The starting design was a 65-residue minibinder that laid its second and third helices against a response regulator from Eubacteriales, whose sequence here may represent a single domain. All structures and binding effects came from computation, and none was measured.

Target: MIKILFVDDNFDCLKILERVFRKEFIVYTTSGVNAAMEILKNKKVNLVCSDLHMRGETGVVLLQEMIRSDMNIPFILMSGDIDSMEIKRAESYGAVFLEKNGELASRIKRIAVSVEKKGSQAIGEMPACVKKY

Starting design: EEEEIERRMREIKRRLKAKSGGGSEDDEFYNEFSRIIKRARNSGNSGSIVRFILALVEYYLEKNR

In silico complex, binder last:
Amino acid sequence: MIKILFVDDNFDCLKILERVFRKEFIVYTTSGVNAAMEILKNKKVNLVCSDLHMRGETGVVLLQEMIRSDMNIPFILMSGDIDSMEIKRAESYGAVFLEKNGELASRIKRIAVSVEKKGSQAIGEMPACVKKY
Amino acid sequence: EEEEIERRMREIKRRLKAKSGGGSEDDEFYNEFSRIIKRARNSGNSGSIVRFILALVEYYLEKNR
């Protein structure tokens, strides 16, 4: 069963995400970069899904910390803001960007299924497939 | 639009209440959803957060008929 970490400083969004996906996946939730890194060091996580805009550090900082720590885990950056230089920066690191809209949940599900089939392949293989959904 | 949001909220609440029919986890989710939506609307933020939450719960309802 795929283990997904959701990172968002909106606790209501985290609660809903956990309830929506907990029957299909093992779900971890947290609210910041440092707390996310603690979970990643102590638990096996197959997919990280982080909000871009958080009160402390952004989801791009989390991605940079994961790379610095040699964590090769597929990464989804989600945001309601679709026109940001930080999105392009995250994509250059191999992250997948998903808009926070009505299709987000189904797109997350499809990425998680793909990760399970491929056994956590390089992030670069994921972006092209996901963008079509 | 506020009218569409109200319509979707009523339908979600109806479907969650029907699913909860005495089940403790679905009752808890219905109550939690209601509190979360009320808080989001009262915060004065744009309707985008509300619409995102509605879409997540609608996805849940489709998957767990």
């Amino acid at each position: 069963m795929i283990k997904i970490l959701f990172v968002d400083d909106n606790f209501d969004c985290l609660k809903i995400l956990e309830r929506v996906f907990r029957k299909e996946f093992i779900v971890y939730t947290t609210s910041g970069v440092n707390a996310a890194m603690e979970i990643l060091k102590n638990k096996k996580v197959n997919l990280v899904c982080s909000d871009l805009h958080m009160r402390g550090e952004t989801g791009v900082v989390l991605l940079q910390e994961m790379i610095r720590s040699d964590m090769n885990i597929p990464f989804i950056l989600m945001s309601g803001d679709i026109d940001s230089m930080e999105i392009k920066r995250a994509e250059s690191y191999g992250a997948v960007f998903l808009e926070k809209n009505g299709e987000l949940a189904s797109r997350i599900k499809r990425i998680a299924v793909s990760v399970e089939k491929k056994g956590s392949q390089a992030i670069g293989e994921m972006p092209a497939c996901v963008k079509k959904y | 639009e506020e009218e569409e949001i109200e319509r979707r909220m009523r339908e979600i609440k109806r479907r969650l209440k029907a699913k909860s029919g005495g089940g403790s986890e679905d009752d808890e989710f219905y109550n939690e959803f209601s509190r979360i939506i009320k808080r989001a609307r009262n915060s004065g933020n744009s309707g985008s957060i509300v619409r995102f939450i509605l879409a997540l719960v609608e996805y849940y309802l489709e998957k767990n008929r």

From binder helix 2, F29 and I36 rested against target I16, and E32 lay along target K15. At either end, binder E25 and R39 formed salt bridges with target R22 and D12. Helix 3 supplied a largely hydrophobic face: binder F52, I53, L56 and V57 covered a patch including target C13, I16, L17 and L104, while binder Y59 and Y60 met target V20.

Each mutant was built on and compared with the baseline, meaning the best design up to that point. Below, target residues are always labelled as such, and all others belong to the binder.

## Mutant 1: F52A

The ring of F52 in helix 3 lay against target C13, K100 and L104. Cutting it back to alanine gave a predicted loss. A52 reached only target K100, and new contacts from L56 to target A105 and from N64 to target K23 did not compensate. A methyl group was probably too small to stand in for a ring here.

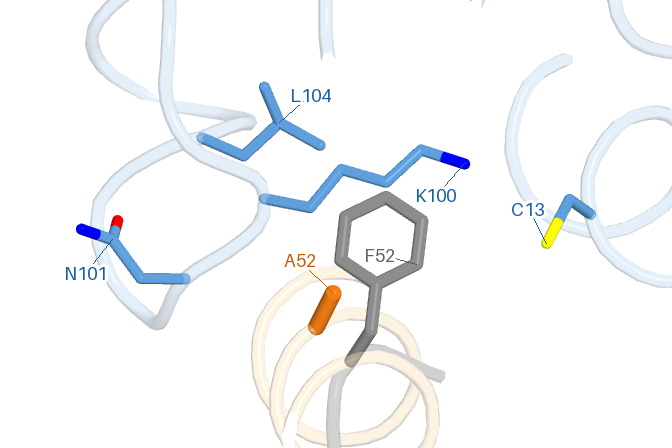
F52A with target C13, K100, N101 and L104, showing the old side chain in gray, the new one in orange and target residues in blue. Only one of the repeated predictions is pictured each time, with dashes for its possible hydrogen bonds; the text follows the consensus of the predictions, so the two can differ.

## Mutant 2: E32G

E32, in helix 2, ran alongside target K15 and was swapped for glycine. The result was a predicted loss. G32 made no lasting contact, and I36, V57 and Y59 each lost some packing, although D26 and Y60 picked up target R19. The swap removed an acid beside a basic stretch of the target, and glycine may also have loosened the helix.

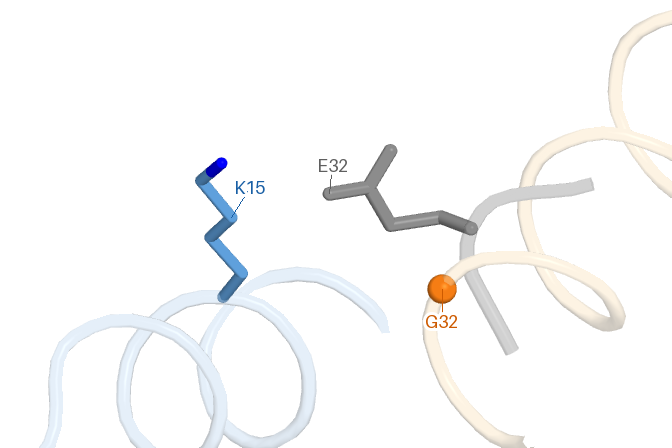
E32G beside target K15.

## Mutant 3: F52H and Y60T

Two aromatic residues of helix 3 were swapped together: F52, which touched target C13, K100 and L104, and Y60, which covered target V20. A predicted loss followed. H52 retained only target K100, T60 hardly reached target V20, and neighbouring Y59 let go of target F21. Short, β-branched threonine was plausibly a poor substitute for tyrosine, but the two effects could not be separated.

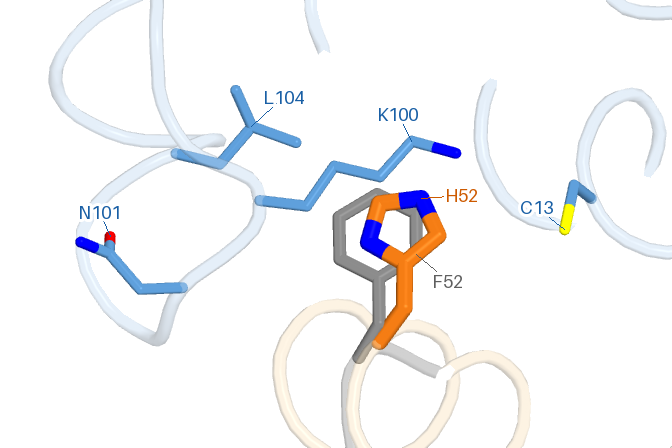
F52H with target C13, K100, N101 and L104.

## Mutant 4: E25V and I53R

E25V replaced the salt-bridge partner of target R22, and I53R replaced a side chain that sat against target I16. The predicted loss was large. The mutant could not be placed reliably on the target, so its contacts were unknown. Forcing a long, charged arginine into the hydrophobic centre seemed the likelier cause, though the missing salt bridge may have contributed.

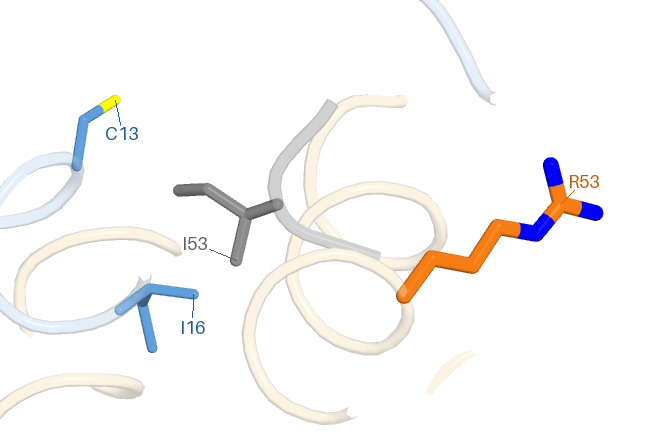
I53R laid onto the earlier design's pose, with target C13 and I16.

## Mutant 5: N64E

N64, near the end of helix 3, only grazed target K23. Swapping it for glutamate left predicted binding essentially unchanged. E64 did form a salt bridge with target K23, but an ion pair at the rim competes with water and probably added little.

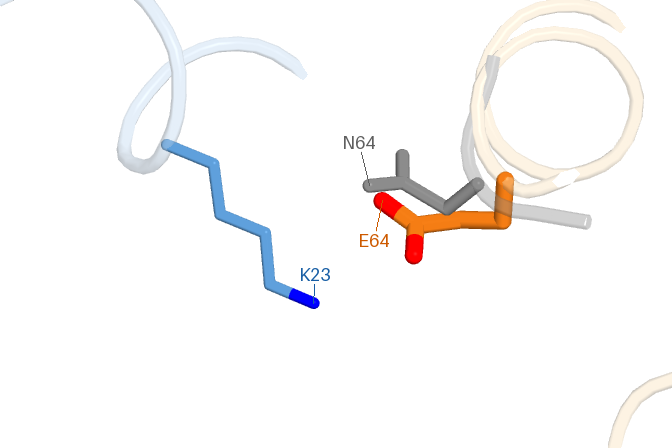
N64E beside target K23.

## Mutant 6: I49K and V57A

In helix 3, I49 brushed target N10 and C13, and V57 leaned on target I16. Together, I49K and V57A produced neither a predicted gain nor a loss. K49 stayed marginally in touch with target N10 and A57 withdrew from the target, while E25 gained a salt bridge to target K23. Neither original side chain appeared essential, perhaps because several others also covered target I16.

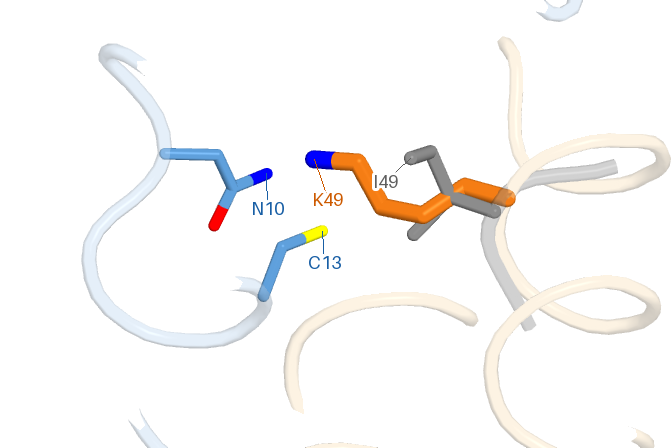
I49K with target N10 and C13.

## Mutant 7: A55L

A55 in helix 3 faced G102 in a target loop. Enlarging it to leucine brought a predicted gain, and A55L was carried into the baseline. L55 reached target N101 and L104, while F52 added contacts with target L17 and M78, and I49 settled against target N10. Leucine probably filled space beside the loop that alanine had left open, extending the hydrophobic face while still favouring a helix.

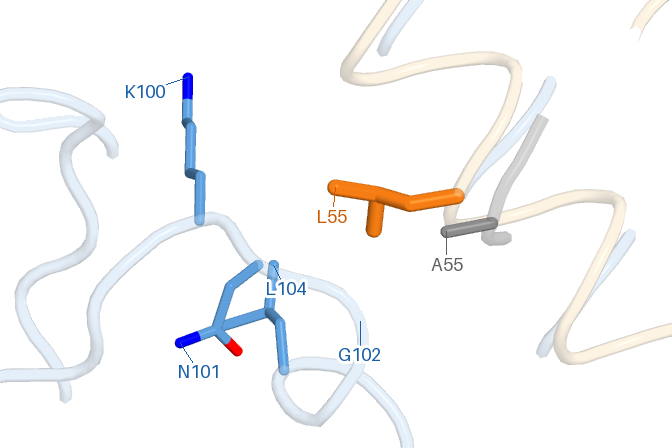
A55L with target K100, N101, G102 and L104.

## Mutant 8: E25Y and I49V

E25 held a salt bridge to target R22 and a backbone hydrogen bond with target R19, and I49 touched target N10. With tyrosine and valine in their places, the prediction hardly moved. Y25 hydrogen-bonded to the backbone of target R19 and lay along target R22 and K23, V49 kept the existing contact, and E28 paired with target R19. These interactions may have roughly repaid the lost salt bridge.

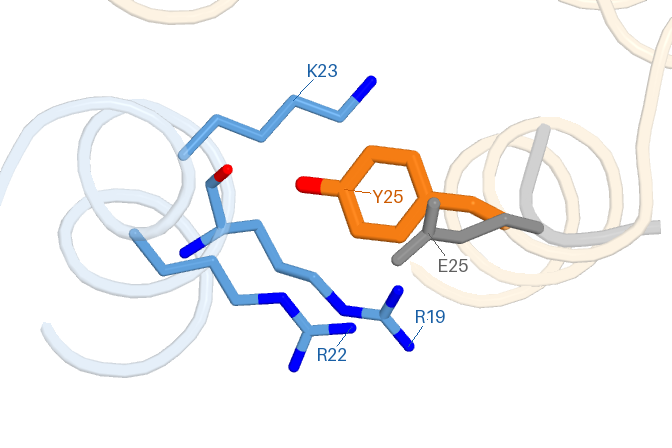
E25Y with target R19, R22 and K23.

## Mutant 9: F52H and I53L

F52 now contacted target C13, L17, M78, K100 and L104, and its neighbour I53 touched target I16. Swapping them for histidine and leucine yielded a predicted gain, and both swaps joined the baseline.

H52 touched only target K100, but L53 spanned target C13 and I16. F33 also came against target I16, and R51 hydrogen-bonded to the backbone of target K100. Leucine thus took over the cysteine contact, and the smaller, more polar ring may have let the helices seat differently. F52H had also been part of the predicted loss in mutant 3, so its value may have depended on the accompanying residues. Neither swap could be credited alone from this comparison.

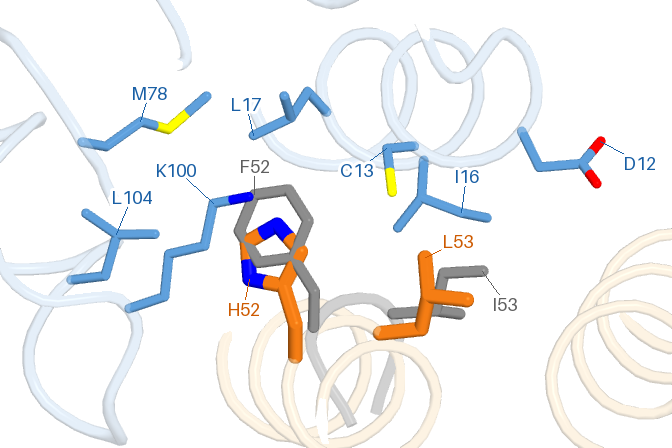
F52H and I53L with target D12, C13, I16, L17, M78, K100 and L104.

## Mutant 10: H52K

H52, resting against target K100, was swapped for lysine. This caused a large predicted loss, and no trustworthy bound arrangement emerged. A flexible, positively charged side chain was probably ill suited to a site flanked by target K100 and hydrophobic residues, where a compact and mostly neutral histidine had fitted.

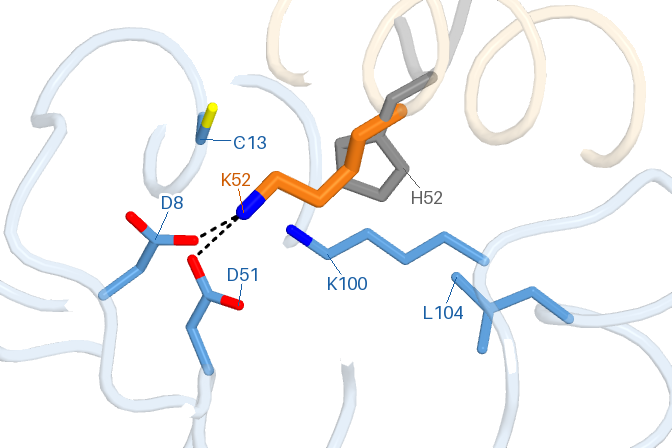
H52K with target D8, C13, D51, K100 and L104.

## Mutant 11: F29Q and Y60L

F29Q removed a ring lying across target I16 and R19, and Y60L removed the ring over target V20. The pair incurred a large predicted loss. Q29 had no consistent partner, whereas L60 still touched target V20 and added target R19. E32 gained a salt bridge to target R19, but R39 came near the like-charged target K15. The vacated F29 site suggested that this ring mattered, although losing the tyrosine could have shared the blame.

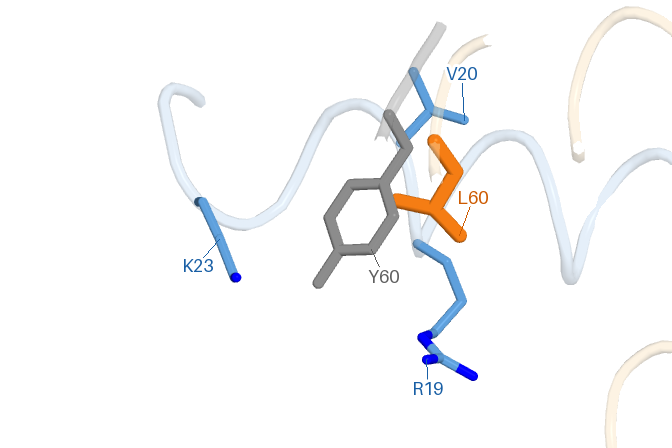
Y60L with target R19, V20 and K23.

## Mutant 12: A40W and Y60F

A40 in helix 2 had no regular contact with the target, and Y60 lay on target V20. Introducing tryptophan and phenylalanine, respectively, was neutral in the prediction. W40 donated a hydrogen bond to target D12, and F60 preserved the contact with target V20. The ring may have been sufficient at position 60 in this setting, or opposing effects may have cancelled.

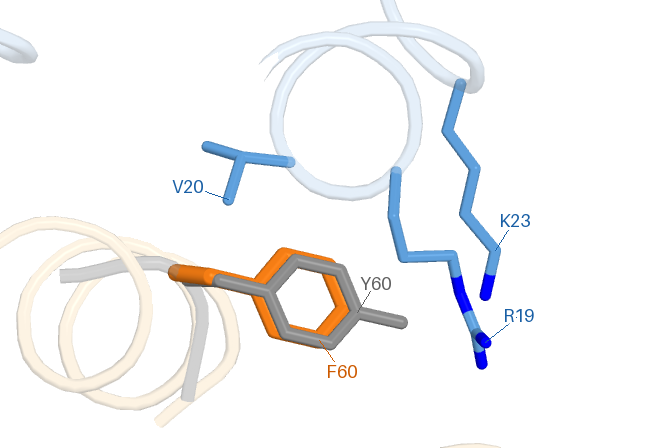
Y60F with target R19, V20 and K23.

## Mutant 13: I49T

I49, again only skimming target N10, was swapped for threonine. No appreciable predicted change resulted. T49 had only glancing contact with target N10 and C13. Together with the earlier lysine and valine swaps, this suggested a peripheral position with little preference for side-chain chemistry.

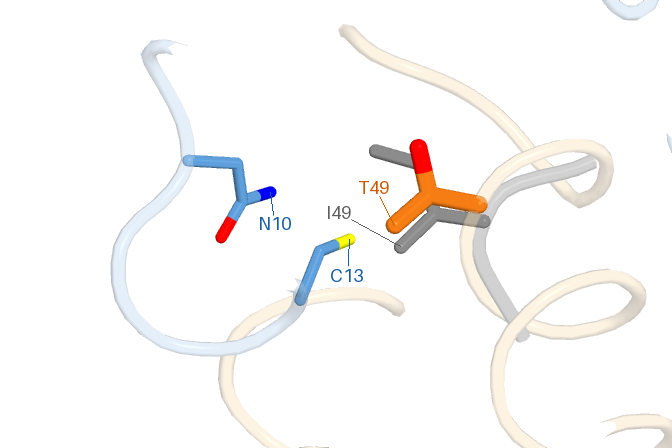
I49T with target N10 and C13.

## Mutant 14: I37M and N42A

Neither I37 nor N42, both in helix 2, made sustained contact with the target. Swapping them for methionine and alanine gave a predicted gain, and both were kept in the baseline.

The new residues also stayed clear of the target. Elsewhere, E25 made a backbone hydrogen bond with target R19, I36 touched target K15 and Y59 touched target F21, while F29 slipped off target I16. Direct contacts did not explain the gain. Alanine favours helices more than asparagine does, and methionine may have adjusted the binder's internal packing, but neither swap was tested alone.

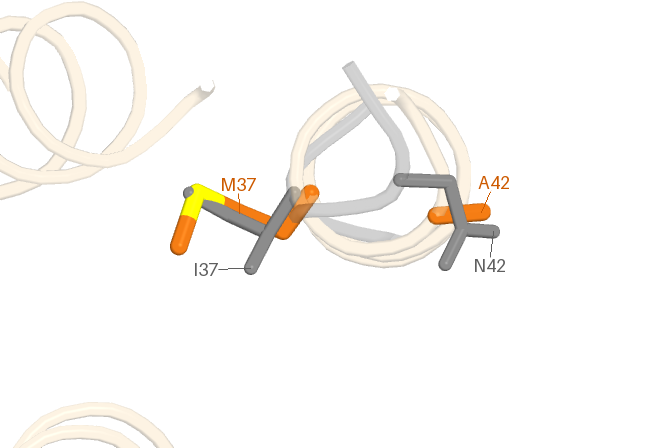
I37M and N42A, with no target residue near enough to be drawn.

## Mutant 15: N45K and Y60F

N45 sat in a loop with no settled target contact, while Y60 by now both covered target V20 and hydrogen-bonded to target K23. Combining N45K with Y60F led to a predicted loss. K45 found no partner, and F60 kept target V20 but had no hydroxyl for the hydrogen bond. Y59 also lost target F21. The hydroxyl may have mattered more here than in mutant 12, whose baseline lacked that bond, though an effect of the loop lysine could not be excluded.

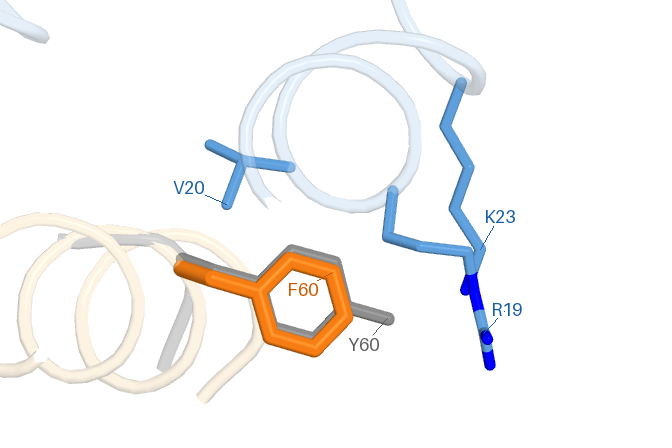
Y60F with target R19, V20 and K23.

## Mutant 16: E28D and A40W

These helix 2 swaps altered E28, which was just within reach of target R19, and A40, which stood clear of the target. They amounted to a predicted loss. D28 remained marginal, and W40 again hydrogen-bonded to target D12. E32 and V57 gained packing, but F33, R51 and Y59 lost contacts with target I16, K100 and F21, respectively. Aspartate's weaker helix preference or tryptophan's bulk may have disturbed the fit.

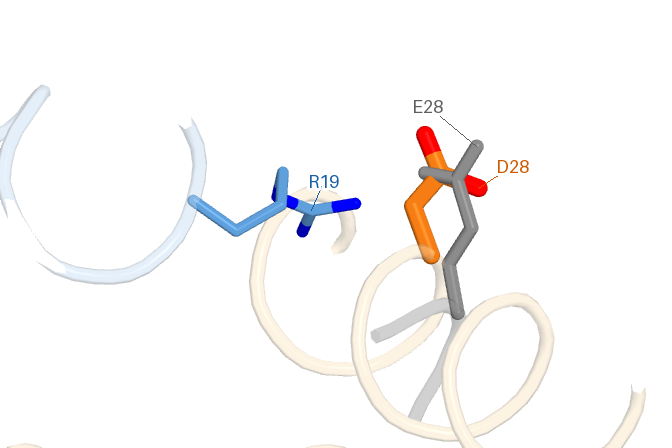
E28D beside target R19.

## Mutant 17: H52F

H52, whose partner was target K100, was returned to the original phenylalanine. The outcome was a large predicted loss. F52 recovered its broad contact with target C13, L17, M78, K100 and L104, yet F33 left target I16 and R51 lost its hydrogen bond to the backbone of target K100.

Those two interactions had arrived with F52H and I53L, which suggested that histidine permitted a seating that the larger ring, now beside L53, did not. This single swap showed that the prediction favoured histidine in this background, despite its smaller footprint.

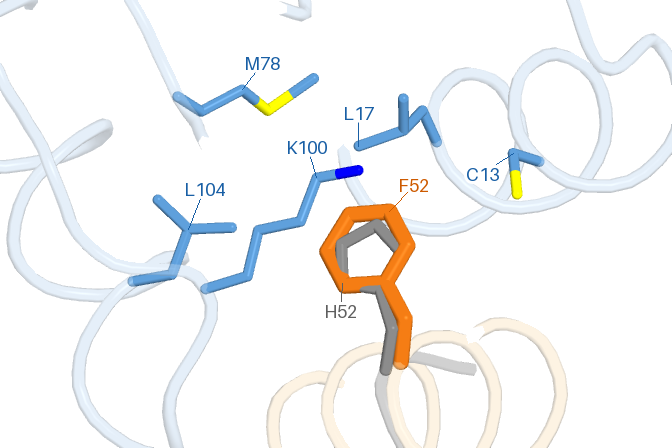
H52F with target C13, L17, M78, K100 and L104.

## Mutant 18: S43A

S43, a loop residue without any persistent target contact, was swapped for alanine. Predicted binding stayed about level. A43 likewise made no contact, and the serine hydroxyl appeared dispensable.

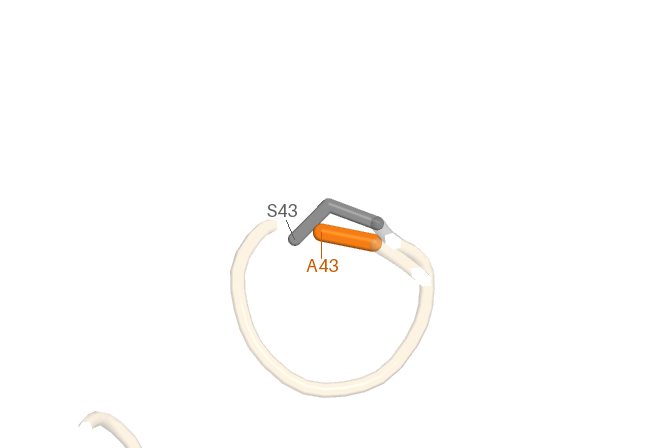
S43A, with no target residue near enough to be drawn.

## Final design

The best design was mutant 14, which carried I37M, N42A, F52H, I53L and A55L. It showed a large predicted gain over the start, and its interface was modelled with confidence.

Final sequence: EEEEIERRMREIKRRLKAKSGGGSEDDEFYNEFSRIMKRARASGNSGSIVRHLLLLVEYYLEKNR

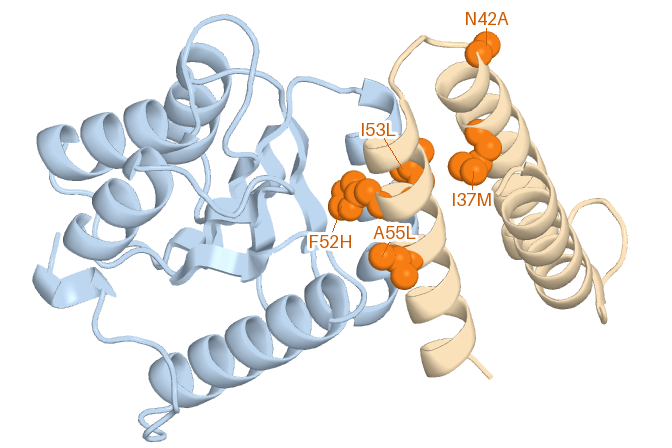
The final complex, with the target in pale blue, the binder in pale orange and side chains that differ from the start as orange spheres.

## What the predictions favoured

The predictions favoured a hydrophobic centre over target C13, I16 and L17, supplied by F33, I36, L53 and L56, with leucine at position 55 reaching the target loop at N101 and G102. Aromatic residues continued this face: F29 lay against target R19, Y59 against target V20, F21, A105 and S106, and Y60 against target V20, with its hydroxyl bonded to target K23. Alongside L53 and L55, position 52 did best with histidine next to target K100, whose backbone accepted a hydrogen bond from R51.

Complementary charges lined the edge, with E32 pairing with target K15 and R19, R39 with target D12, and E25 with target R22. Position 25 seemed replaceable, position 49 was tolerant, and an extra salt bridge from position 64 brought no predicted gain.

The predictions argued against alanine or lysine at position 52, against phenylalanine there in the final background, and against glycine at position 32. Less directly, since the swaps came in pairs, they disfavoured arginine at position 53 and the removal of the rings at positions 29 and 60. Overall, they favoured side chains that let both helices seat well together, even where another side chain touched more of the target.